# A nanobody interface on an AraC family regulator

The target is an AraC family transcriptional regulator from Gracilibacillus, and the sequence used here may represent a single domain of it. The site combines a helical face, neighbouring strands and several loops.

Target sequence: MSNYKILEKDAFRFIGFKTKLEGSVNIHAEEFSSQKTEFFKGIIHDGKMALLQPLSESKYGYGVVTTDKKTAYYYAGVRTTQKGIAGTEEVLFSGGKYLVLSDEGGLSRLAFDKLENQAFNQILTNDFEYTYNGKPIAEVLLNGNPADAEVEVWIPIE

The binder is a nanobody of 124 residues, numbered sequentially along the chain and not by an antibody scheme.

Starting binder sequence: DVQLVESGGGLVQPGGSLRLSCAYSGSTSSIAFVDWYRQAPGKERELVAGILPGGTNYADSTNYADSVKGRFTISRDSAKNTVYLQMNSLKPEDTAVYYCNALRMGVFSSTDYWGQGTQVTVSS

In silico complex, binder last:
């Protein structure tokens, strides 16, 4: 059985650098894995994520997936109440219930992919009490080490 | 404070095989990617193959340049901190210095480490 919790979270604000995901609107589509990896790798390597570090409320790194039903978008950034910087966009997370999955070990991208697959293909099925409400999903790196990661995925539910 | 040691290069005939090794040591806990690059005479350095370690819970993920797909295989031995490049069906255009690159990743920054390179020559 997949290890998950249902938690009530307060609303919070994220800022990050955005990219378009190609090939599907489905957040667990396997073609998104390499796109997300190359995006994160690039903006960290280029020094863009370093610009966000002084704004961050925590040591956590955030990946965020949004969709407008035709296009999926991915963001890399931080939780903050401060103004964003050039090239970043704001995503608002509503207060309410979240399905929270966690894992540790190995590369964070692969852990996020596994947890998202479990969430949508094993947990959020027709018999589950709650459904995904279409709002932004957070991929959260808790320990600052994407190579030997401690992660959570936060999926808003109703 | 990450050291990379490449080995396994040499002279081989067309159609032959070589296995390159990249052993990495030092402060390795944050190494997210280990890639092979090559640089032929008069050309820019190009990515050949990369591997994303999956750890104990996940399969490794690999990628290849189009020019080597189906002929080269990247793999790793996590117990030895070593990444391999198995090169089969070698062609003269594969002649290059092959470099190992390790990328240390944090949330906000990264560092590249490079080995000294190993020469591969494919010639009659």
């Amino acid at each position: 059985m997949s290890n998950y919790k249902i938690l009530e979270k307060d609303a919070f604000r994220f800022i990050g650098f955005k990219t378009k995901l190609e090939g599907s609107v489905n957040i667990h589509a396997e073609e998104f894995s390499s796109q997300k990896t190359e995006f994160f790798k690039g903006i960290i390597h280029d020094g863009k994520m370093a610009l966000l570090q002084p704004l961050s409320e925590s040591k956590y790194g955030y990946g965020v997936v949004t969709t407008d039903k035709k296009t999926a978008y991915y963001y890399a950034g931080v939780r903050t109440t401060q103004k964003g910087i050039a090239g970043t966009e704001e995503v608002l997370f509503s207060g309410g219930k979240y399905l929270v999955l966690s894992d540790e070990g190995g590369l964070s991208r692969l852990a996020f992919d596994k947890l998202e697959n479990q969430a949508f293909n094993q947990i959020l099925t027709n018999d589950f009490e709650y459904t995904y409400n279409g709002k932004p999903i957070a991929e959260v790196l808790l320990n600052g080490n994407p190579a030997d990661a401690e992660v959570e995925v936060w999926i808003p539910i109703e | 404070d990450v050291q990379l040691v490449e080995s396994g290069g040499g002279l081989v005939q067309p159609g032959g095989s070589l296995r390159l090794s990249c052993a990495y040591s030092g402060s390795t806990s944050s190494i997210a990617f280990v890639d092979w690059y090559r640089q032929a005479p008069g050309k820019e350095r190009e990515l050949v193959a990369g591997i994303l370690p999956g750890g104990t819970n996940y399969a490794d993920s690999t990628n290849y340049a189009d020019s080597v797909k189906g002929r080269f295989t990247i793999s790793r031995d996590s117990a030895k901190n070593t990444v391999y490049l198995q090169m089969n069906s070698l062609k003269p255009e594969d002649t290059a210095v092959y470099y190992c690159n390790a990328l240390r990743m944090g949330v906000f920054s990264s560092t590249d480490y490079w080995g000294q390179g190993t020469q591969v020559t494919v010639s009659s």

All structures and binding outcomes here are computed predictions, with no affinity measurement behind them. Each step makes one swap in the reference, the best design up to that point, and is judged against it.

## The helical face and the edge of CDR2

Incorporating asparagine in place of Leu103, in the binder's CDR3, is predicted to reduce affinity sharply. The leucine lies against target Lys41, whereas the variant cannot be placed on the target with confidence. A lysine offers a long hydrocarbon stem beneath its charged tip, and a short polar amide is probably a poor cover for it.

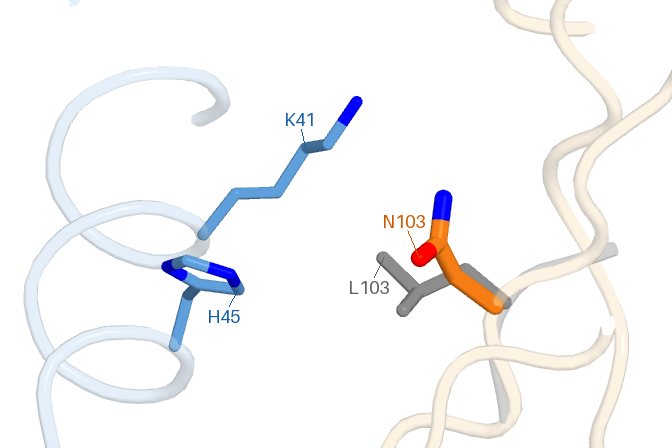
Asparagine in place of binder Leu103 near target Lys41 and His45, with the old side chain gray, the new one orange and target residues blue. Only one of the repeated predictions is pictured each time, with dashes for its possible hydrogen bonds; the text goes by what most predictions agree on, which may be fewer bonds.

Predicted engagement of the target intensifies with serine in place of Gly54, in CDR2. Both residues only graze target Leu110, but binder Leu103 now also rests on target His45. The local contacts do not explain the gain, although replacing a flexible glycine may steady the loop. This variant becomes the reference.

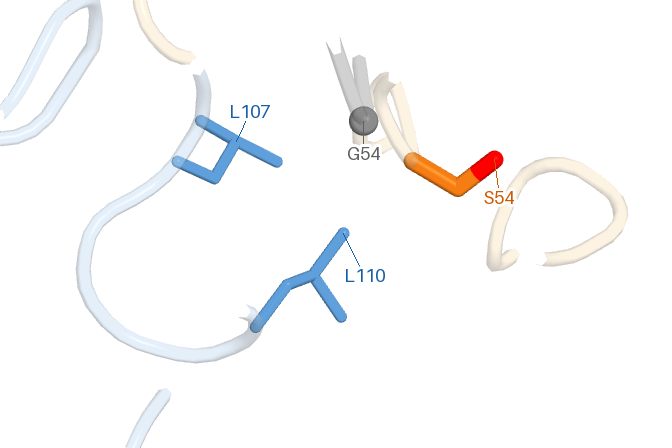
Serine in place of binder Gly54, with target Leu107 and Leu110.

In the variant with aspartate in place of Phe33, in CDR1, the modelled association is far weaker than in the reference. The phenyl ring lies across target Thr37 and Lys41, and without it no reliable binding arrangement emerges. Aspartate could in principle pair with the lysine, but charge apparently cannot substitute for a broad nonpolar surface.

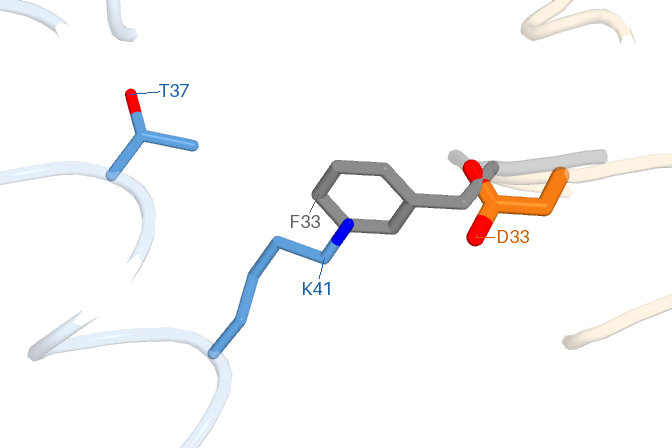
Aspartate in place of binder Phe33, with target Thr37 and Lys41.

With leucine in place of Asp112, in CDR3, the binder is expected to bind much less avidly. The aspartate forms a hydrogen bond with target His45, which a leucine side chain cannot do, and the variant's position on the target becomes uncertain. The histidine seems to need a polar partner here.

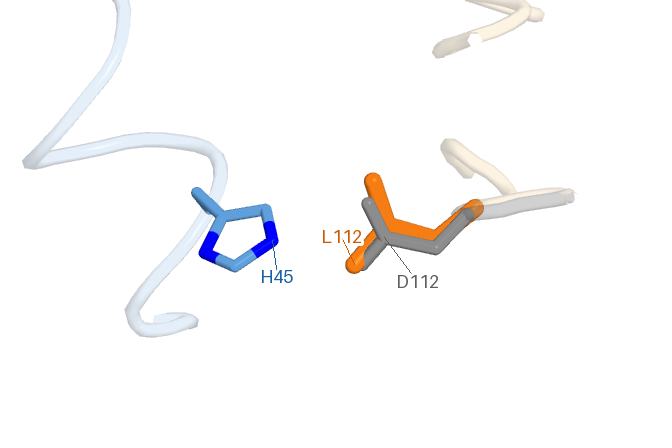
Leucine in place of binder Asp112, superposed on the reference pose beside target His45.

## The loops at the rim of the site

With valine in place of Pro53, in CDR2, predicted binding is reduced. The proline sits against target Leu107, while valine only brushes it. Binder Ser54 moves into contact with that leucine, but this apparently does not make up for the lost fit, and the proline stays for the next step.

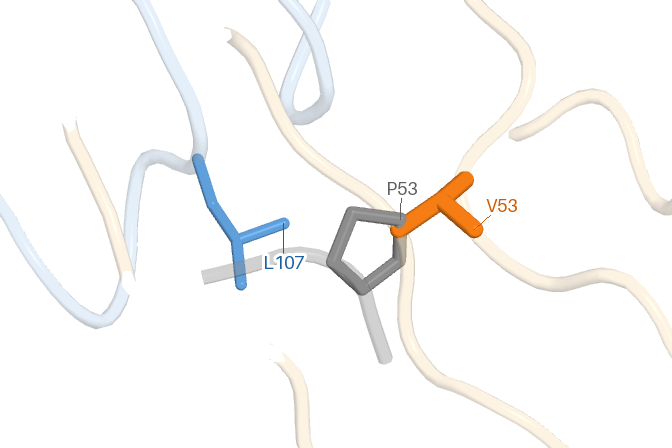
Valine in place of binder Pro53, with target Leu107.

The variant with valine in place of Ser54 is predicted to bind about as well as the reference. Like serine, valine makes only glancing contact with target Leu110. The serine hydroxyl therefore seems dispensable, and the earlier gain may owe more to leaving glycine than to any particular side chain. Serine is retained.

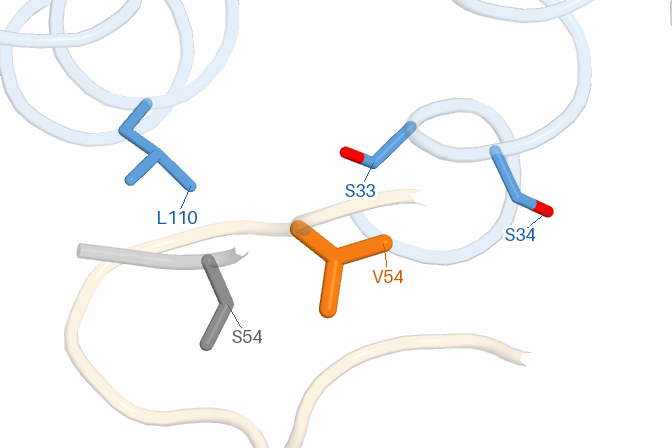
Valine in place of binder Ser54, with the earlier binder superposed on the new pose, near target Ser33, Ser34 and Leu110.

Incorporating aspartate in place of Ser30, in CDR1, is not expected to alter affinity appreciably. Either residue just skims target Asn145 and Ala147, and a new contact between binder Met105 and target Pro146 brings no clear benefit. The position is probably exposed enough for the added charge to stay in water. The reference is unchanged.

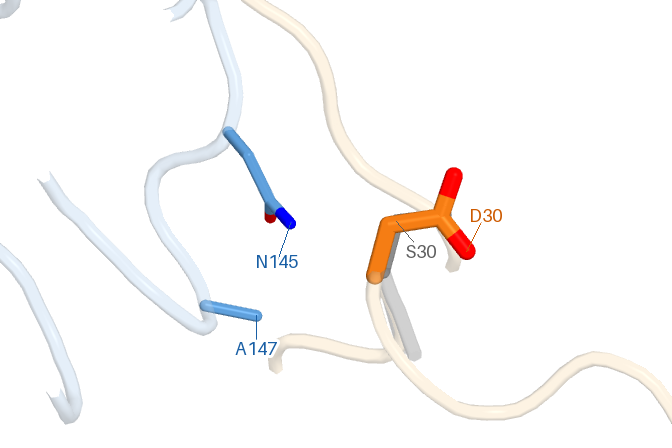
Aspartate in place of binder Ser30, with target Asn145 and Ala147.

## The aromatic contacts of CDR1 and CDR3

Computed engagement wanes steeply with histidine in place of Phe33. The phenylalanine's contacts with target Thr37 and Lys41 give way to a complex with no dependable geometry. Histidine is also aromatic, but it is smaller and more polar, which suggests that a flat ring alone is insufficient.

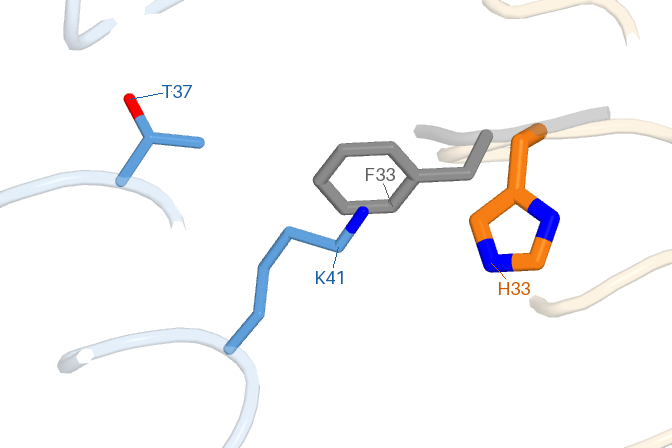
Histidine in place of binder Phe33, with target Thr37 and Lys41.

In the variant with serine in place of Phe108, in CDR3, predicted binding is much weaker than in the reference. The phenylalanine nestles among target Met49, Gln53 and Val78, while its backbone forms a hydrogen bond with that of target Ala50. The variant has no well-defined placement. Serine could still offer the backbone bond, so the likelier cause is that it leaves this largely nonpolar pocket unfilled.

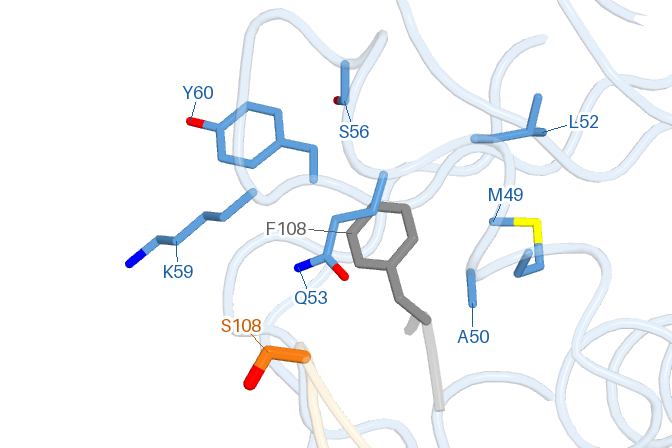
Serine in place of binder Phe108, superposed on the reference pose, with target residues including Met49, Ala50 and Gln53.

## Around target Leu107 and Ala147

With isoleucine in place of Pro53, the binder is predicted to bind more avidly. Isoleucine itself touches target Leu107 only lightly, where proline lay firmly against it. However, binder Ser54 gains a backbone-to-backbone hydrogen bond with that leucine, and binder Tyr58 settles on target Leu110. The benefit thus appears to come from a repositioned loop. Removing proline cannot be the whole reason, since valine brought no such gain. This variant becomes the reference.

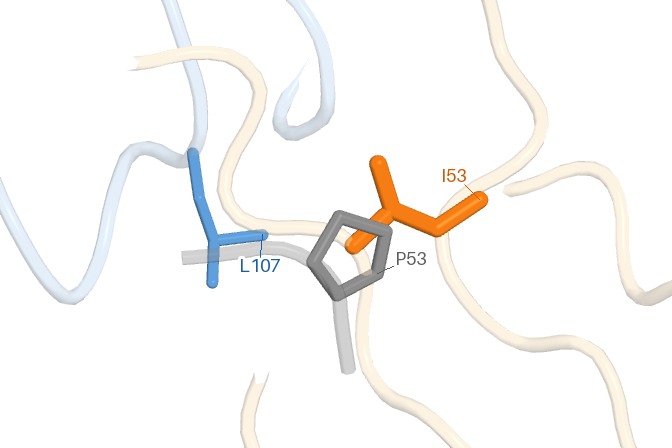
Isoleucine in place of binder Pro53, with target Leu107.

Following the swap to valine in place of Ala32, in CDR1, modelled binding is enhanced. Alanine scarcely reaches target Leu107 and Ala147, whereas valine sits squarely against Ala147. Its additional methyl groups plausibly close a small nonpolar gap. The valine is carried forward in the new reference, together with Ile53 and Ser54.

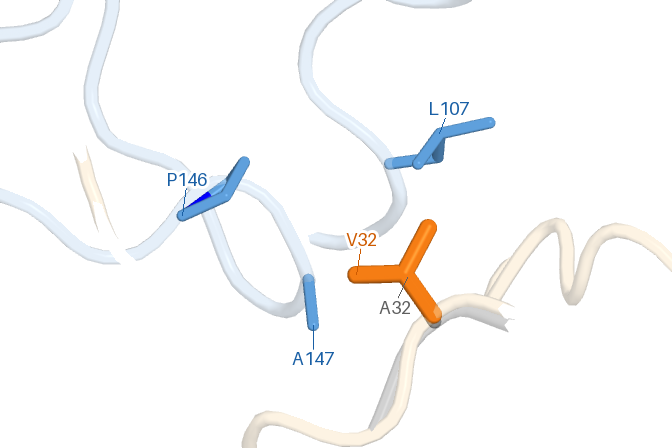
Valine in place of binder Ala32, with target Leu107, Pro146 and Ala147.

## The helical face and its flanks

The variant with serine in place of Phe33 is predicted to bind far worse. Serine keeps no lasting contact with the target, giving up the ring's hold on Thr37 and Lys41. Binder Val32 gains contact with target Leu107, and binder Met105 with target Lys41. Yet binder Ser54 loses its backbone bond and binder Leu103 leaves target His45, suggesting that the ring also helps to seat the other loops.

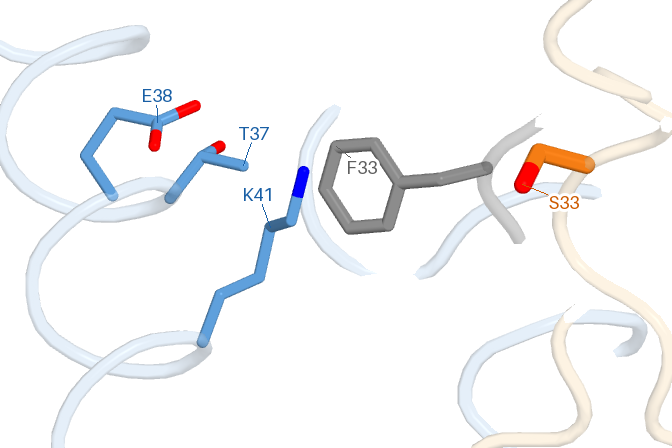
Serine in place of binder Phe33, with target Thr37, Glu38 and Lys41.

Incorporating leucine in place of Phe108 is expected to lower affinity greatly. The reference's fit against target Met49, Ala50, Gln53 and Val78 is replaced by an unresolved binding mode. Because leucine is itself hydrophobic, this result and that for serine suggest that the pocket needs the size or flat shape of the ring as well.

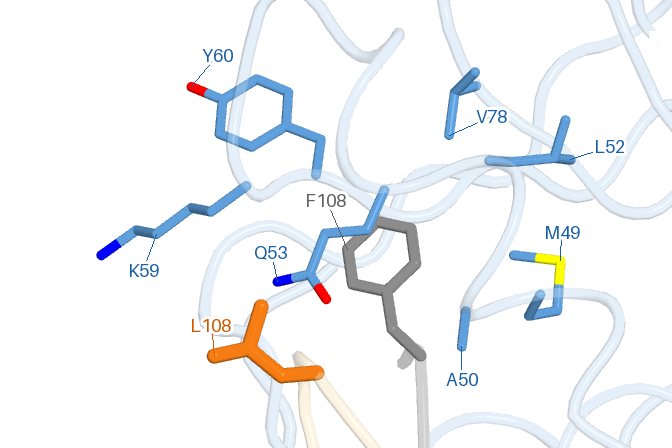
Leucine in place of binder Phe108, superposed on the reference pose, with target residues including Met49, Ala50, Gln53 and Val78.

Predicted engagement falls off markedly with tyrosine in place of Phe33. The ring still lies on target Lys41 but no longer on Thr37. Binder Met105 picks up the lysine, while binder Leu103 loses target His45. Tyrosine differs only by a hydroxyl, so the site probably has little tolerance for extra length or polarity at the ring's tip.

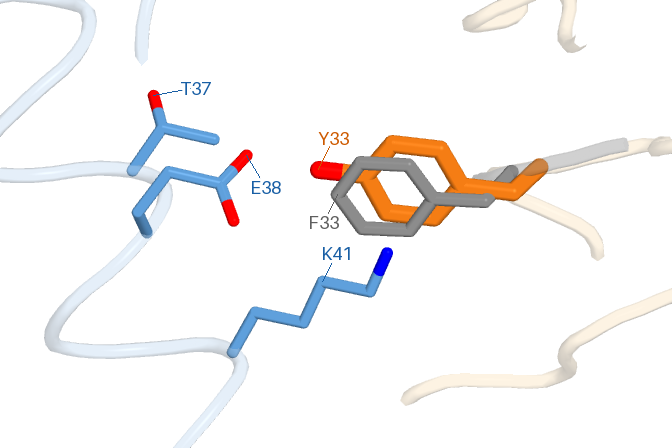
Tyrosine in place of binder Phe33, with target Thr37, Glu38 and Lys41.

In the variant with isoleucine in place of Leu103, the computed association is about as strong as in the reference. Leucine covers target Lys41 and His45, while isoleucine only brushes Lys41, and binder Val107 loses touch with target Gly61. The contacts do not explain why this costs so little. Set beside asparagine, the result suggests that nonpolar character matters more here than exact shape. Leucine is kept.

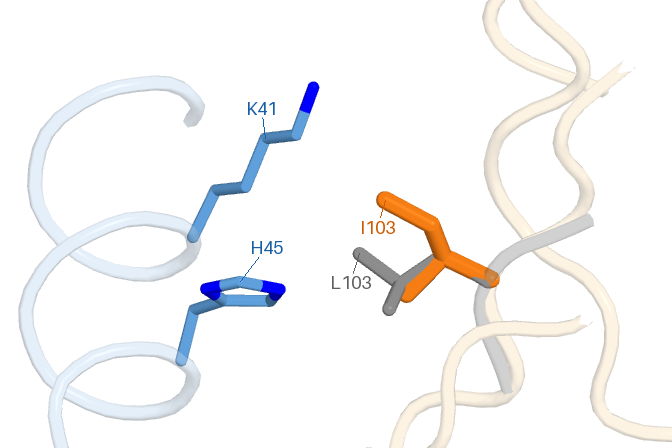
Isoleucine in place of binder Leu103, with target Lys41 and His45.

With valine in place of Ile53, the binder is predicted to bind much less avidly. The light contact with target Leu107 disappears, as does the backbone hydrogen bond from binder Ser54 to that residue, although binder Met105 gains target Lys41. Valine has now fallen short of both proline and isoleucine. The extra carbon of isoleucine may help hold CDR2 where the backbone bond can form.

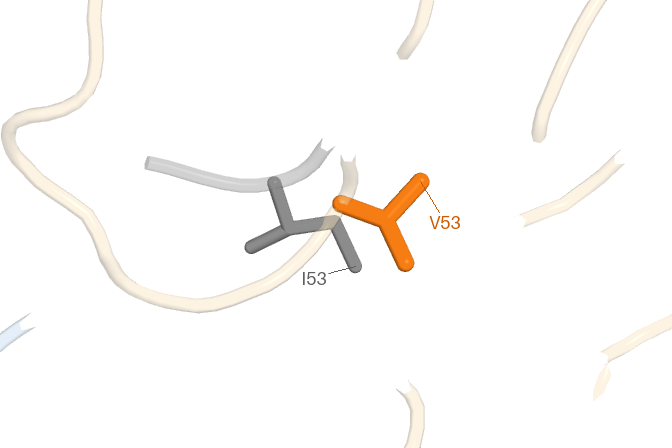
Valine in place of binder Ile53, with no target residue near enough to be drawn.

Following the swap to glutamine in place of Phe33, modelled binding is greatly reduced. Glutamine forms a hydrogen bond with target Lys41 instead of covering it and Thr37. On the binder, Ser29 gains a backbone hydrogen bond to target Asn145, Val32 meets target Leu107 and Met105 meets target Lys41. However, binder Leu103 leaves both Lys41 and His45, and binder Asp112 loses its bond to His45. The new contacts seem a poor exchange for this grip on the helix.

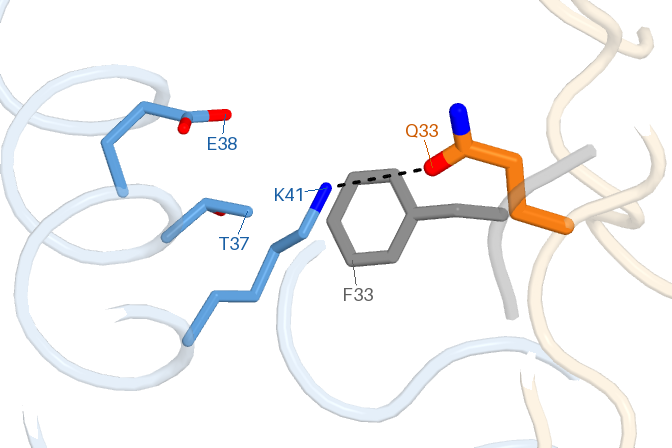
Glutamine in place of binder Phe33, with target Thr37, Glu38 and Lys41.

The variant with tyrosine in place of Asp112 is predicted to bind far worse. Where aspartate bonds to target His45, tyrosine yields no trustworthy model of the complex. Its hydroxyl can form hydrogen bonds, but it sits at the end of a bulky, uncharged ring. Together with leucine, this points to a need for a short polar group, perhaps a negative one.

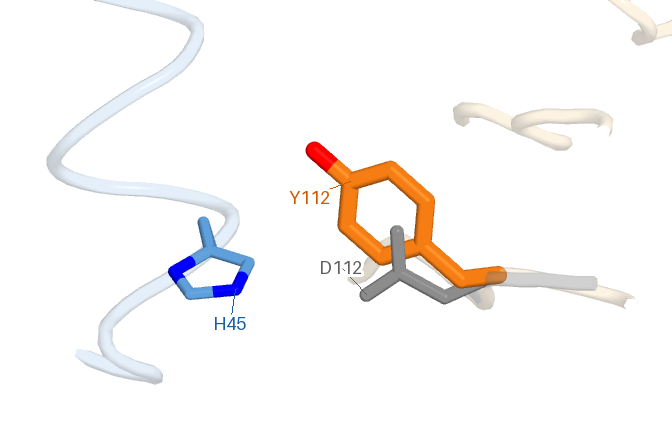
Tyrosine in place of binder Asp112, with target His45.

## What the target asks of a binder

The best design overall carries valine in place of Ala32, isoleucine in place of Pro53 and serine in place of Gly54. It is predicted to bind far better than the starting nanobody, and its interface is modelled with confidence.

Final binder sequence: DVQLVESGGGLVQPGGSLRLSCAYSGSTSSIVFVDWYRQAPGKERELVAGILISGTNYADSTNYADSVKGRFTISRDSAKNTVYLQMNSLKPEDTAVYYCNALRMGVFSSTDYWGQGTQVTVSS

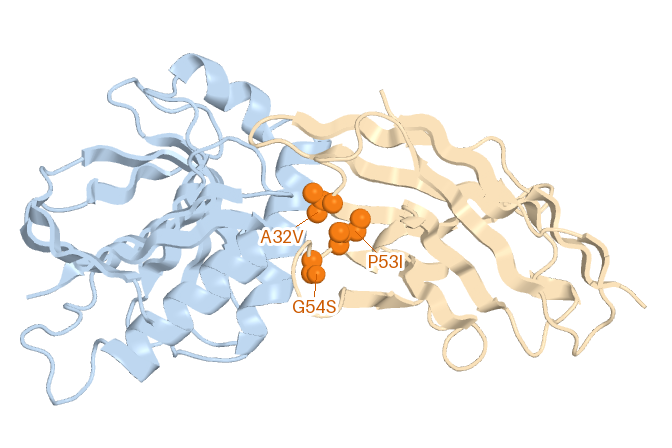
The whole final complex, with the target pale blue, the binder pale orange and the side chains that differ from the start shown as orange spheres.

The predictions favor an interface built on binder Phe33, across target Thr37 and Lys41, and binder Phe108, among target Met49, Gln53 and Val78. Between them, they favor an aliphatic residue at binder position 103, facing target Lys41, and aspartate at 112 to bond with target His45. Binder Leu52, Met105 and Val107 add nonpolar contacts, with target Leu107, Ile44 and the patch around Leu141 respectively, but their importance is untested.

At the rim, the predictions favor valine at binder position 32, against target Ala147, and isoleucine at 53, which appears to let the backbone of residue 54 bond with target Leu107. Position 54 does about equally well with serine or valine, and position 30 with serine or aspartate. They argue against asparagine at 103, valine at 53, bulky uncharged residues at 112, and every tested replacement of either phenylalanine, even one as close as tyrosine at 33 or leucine at 108.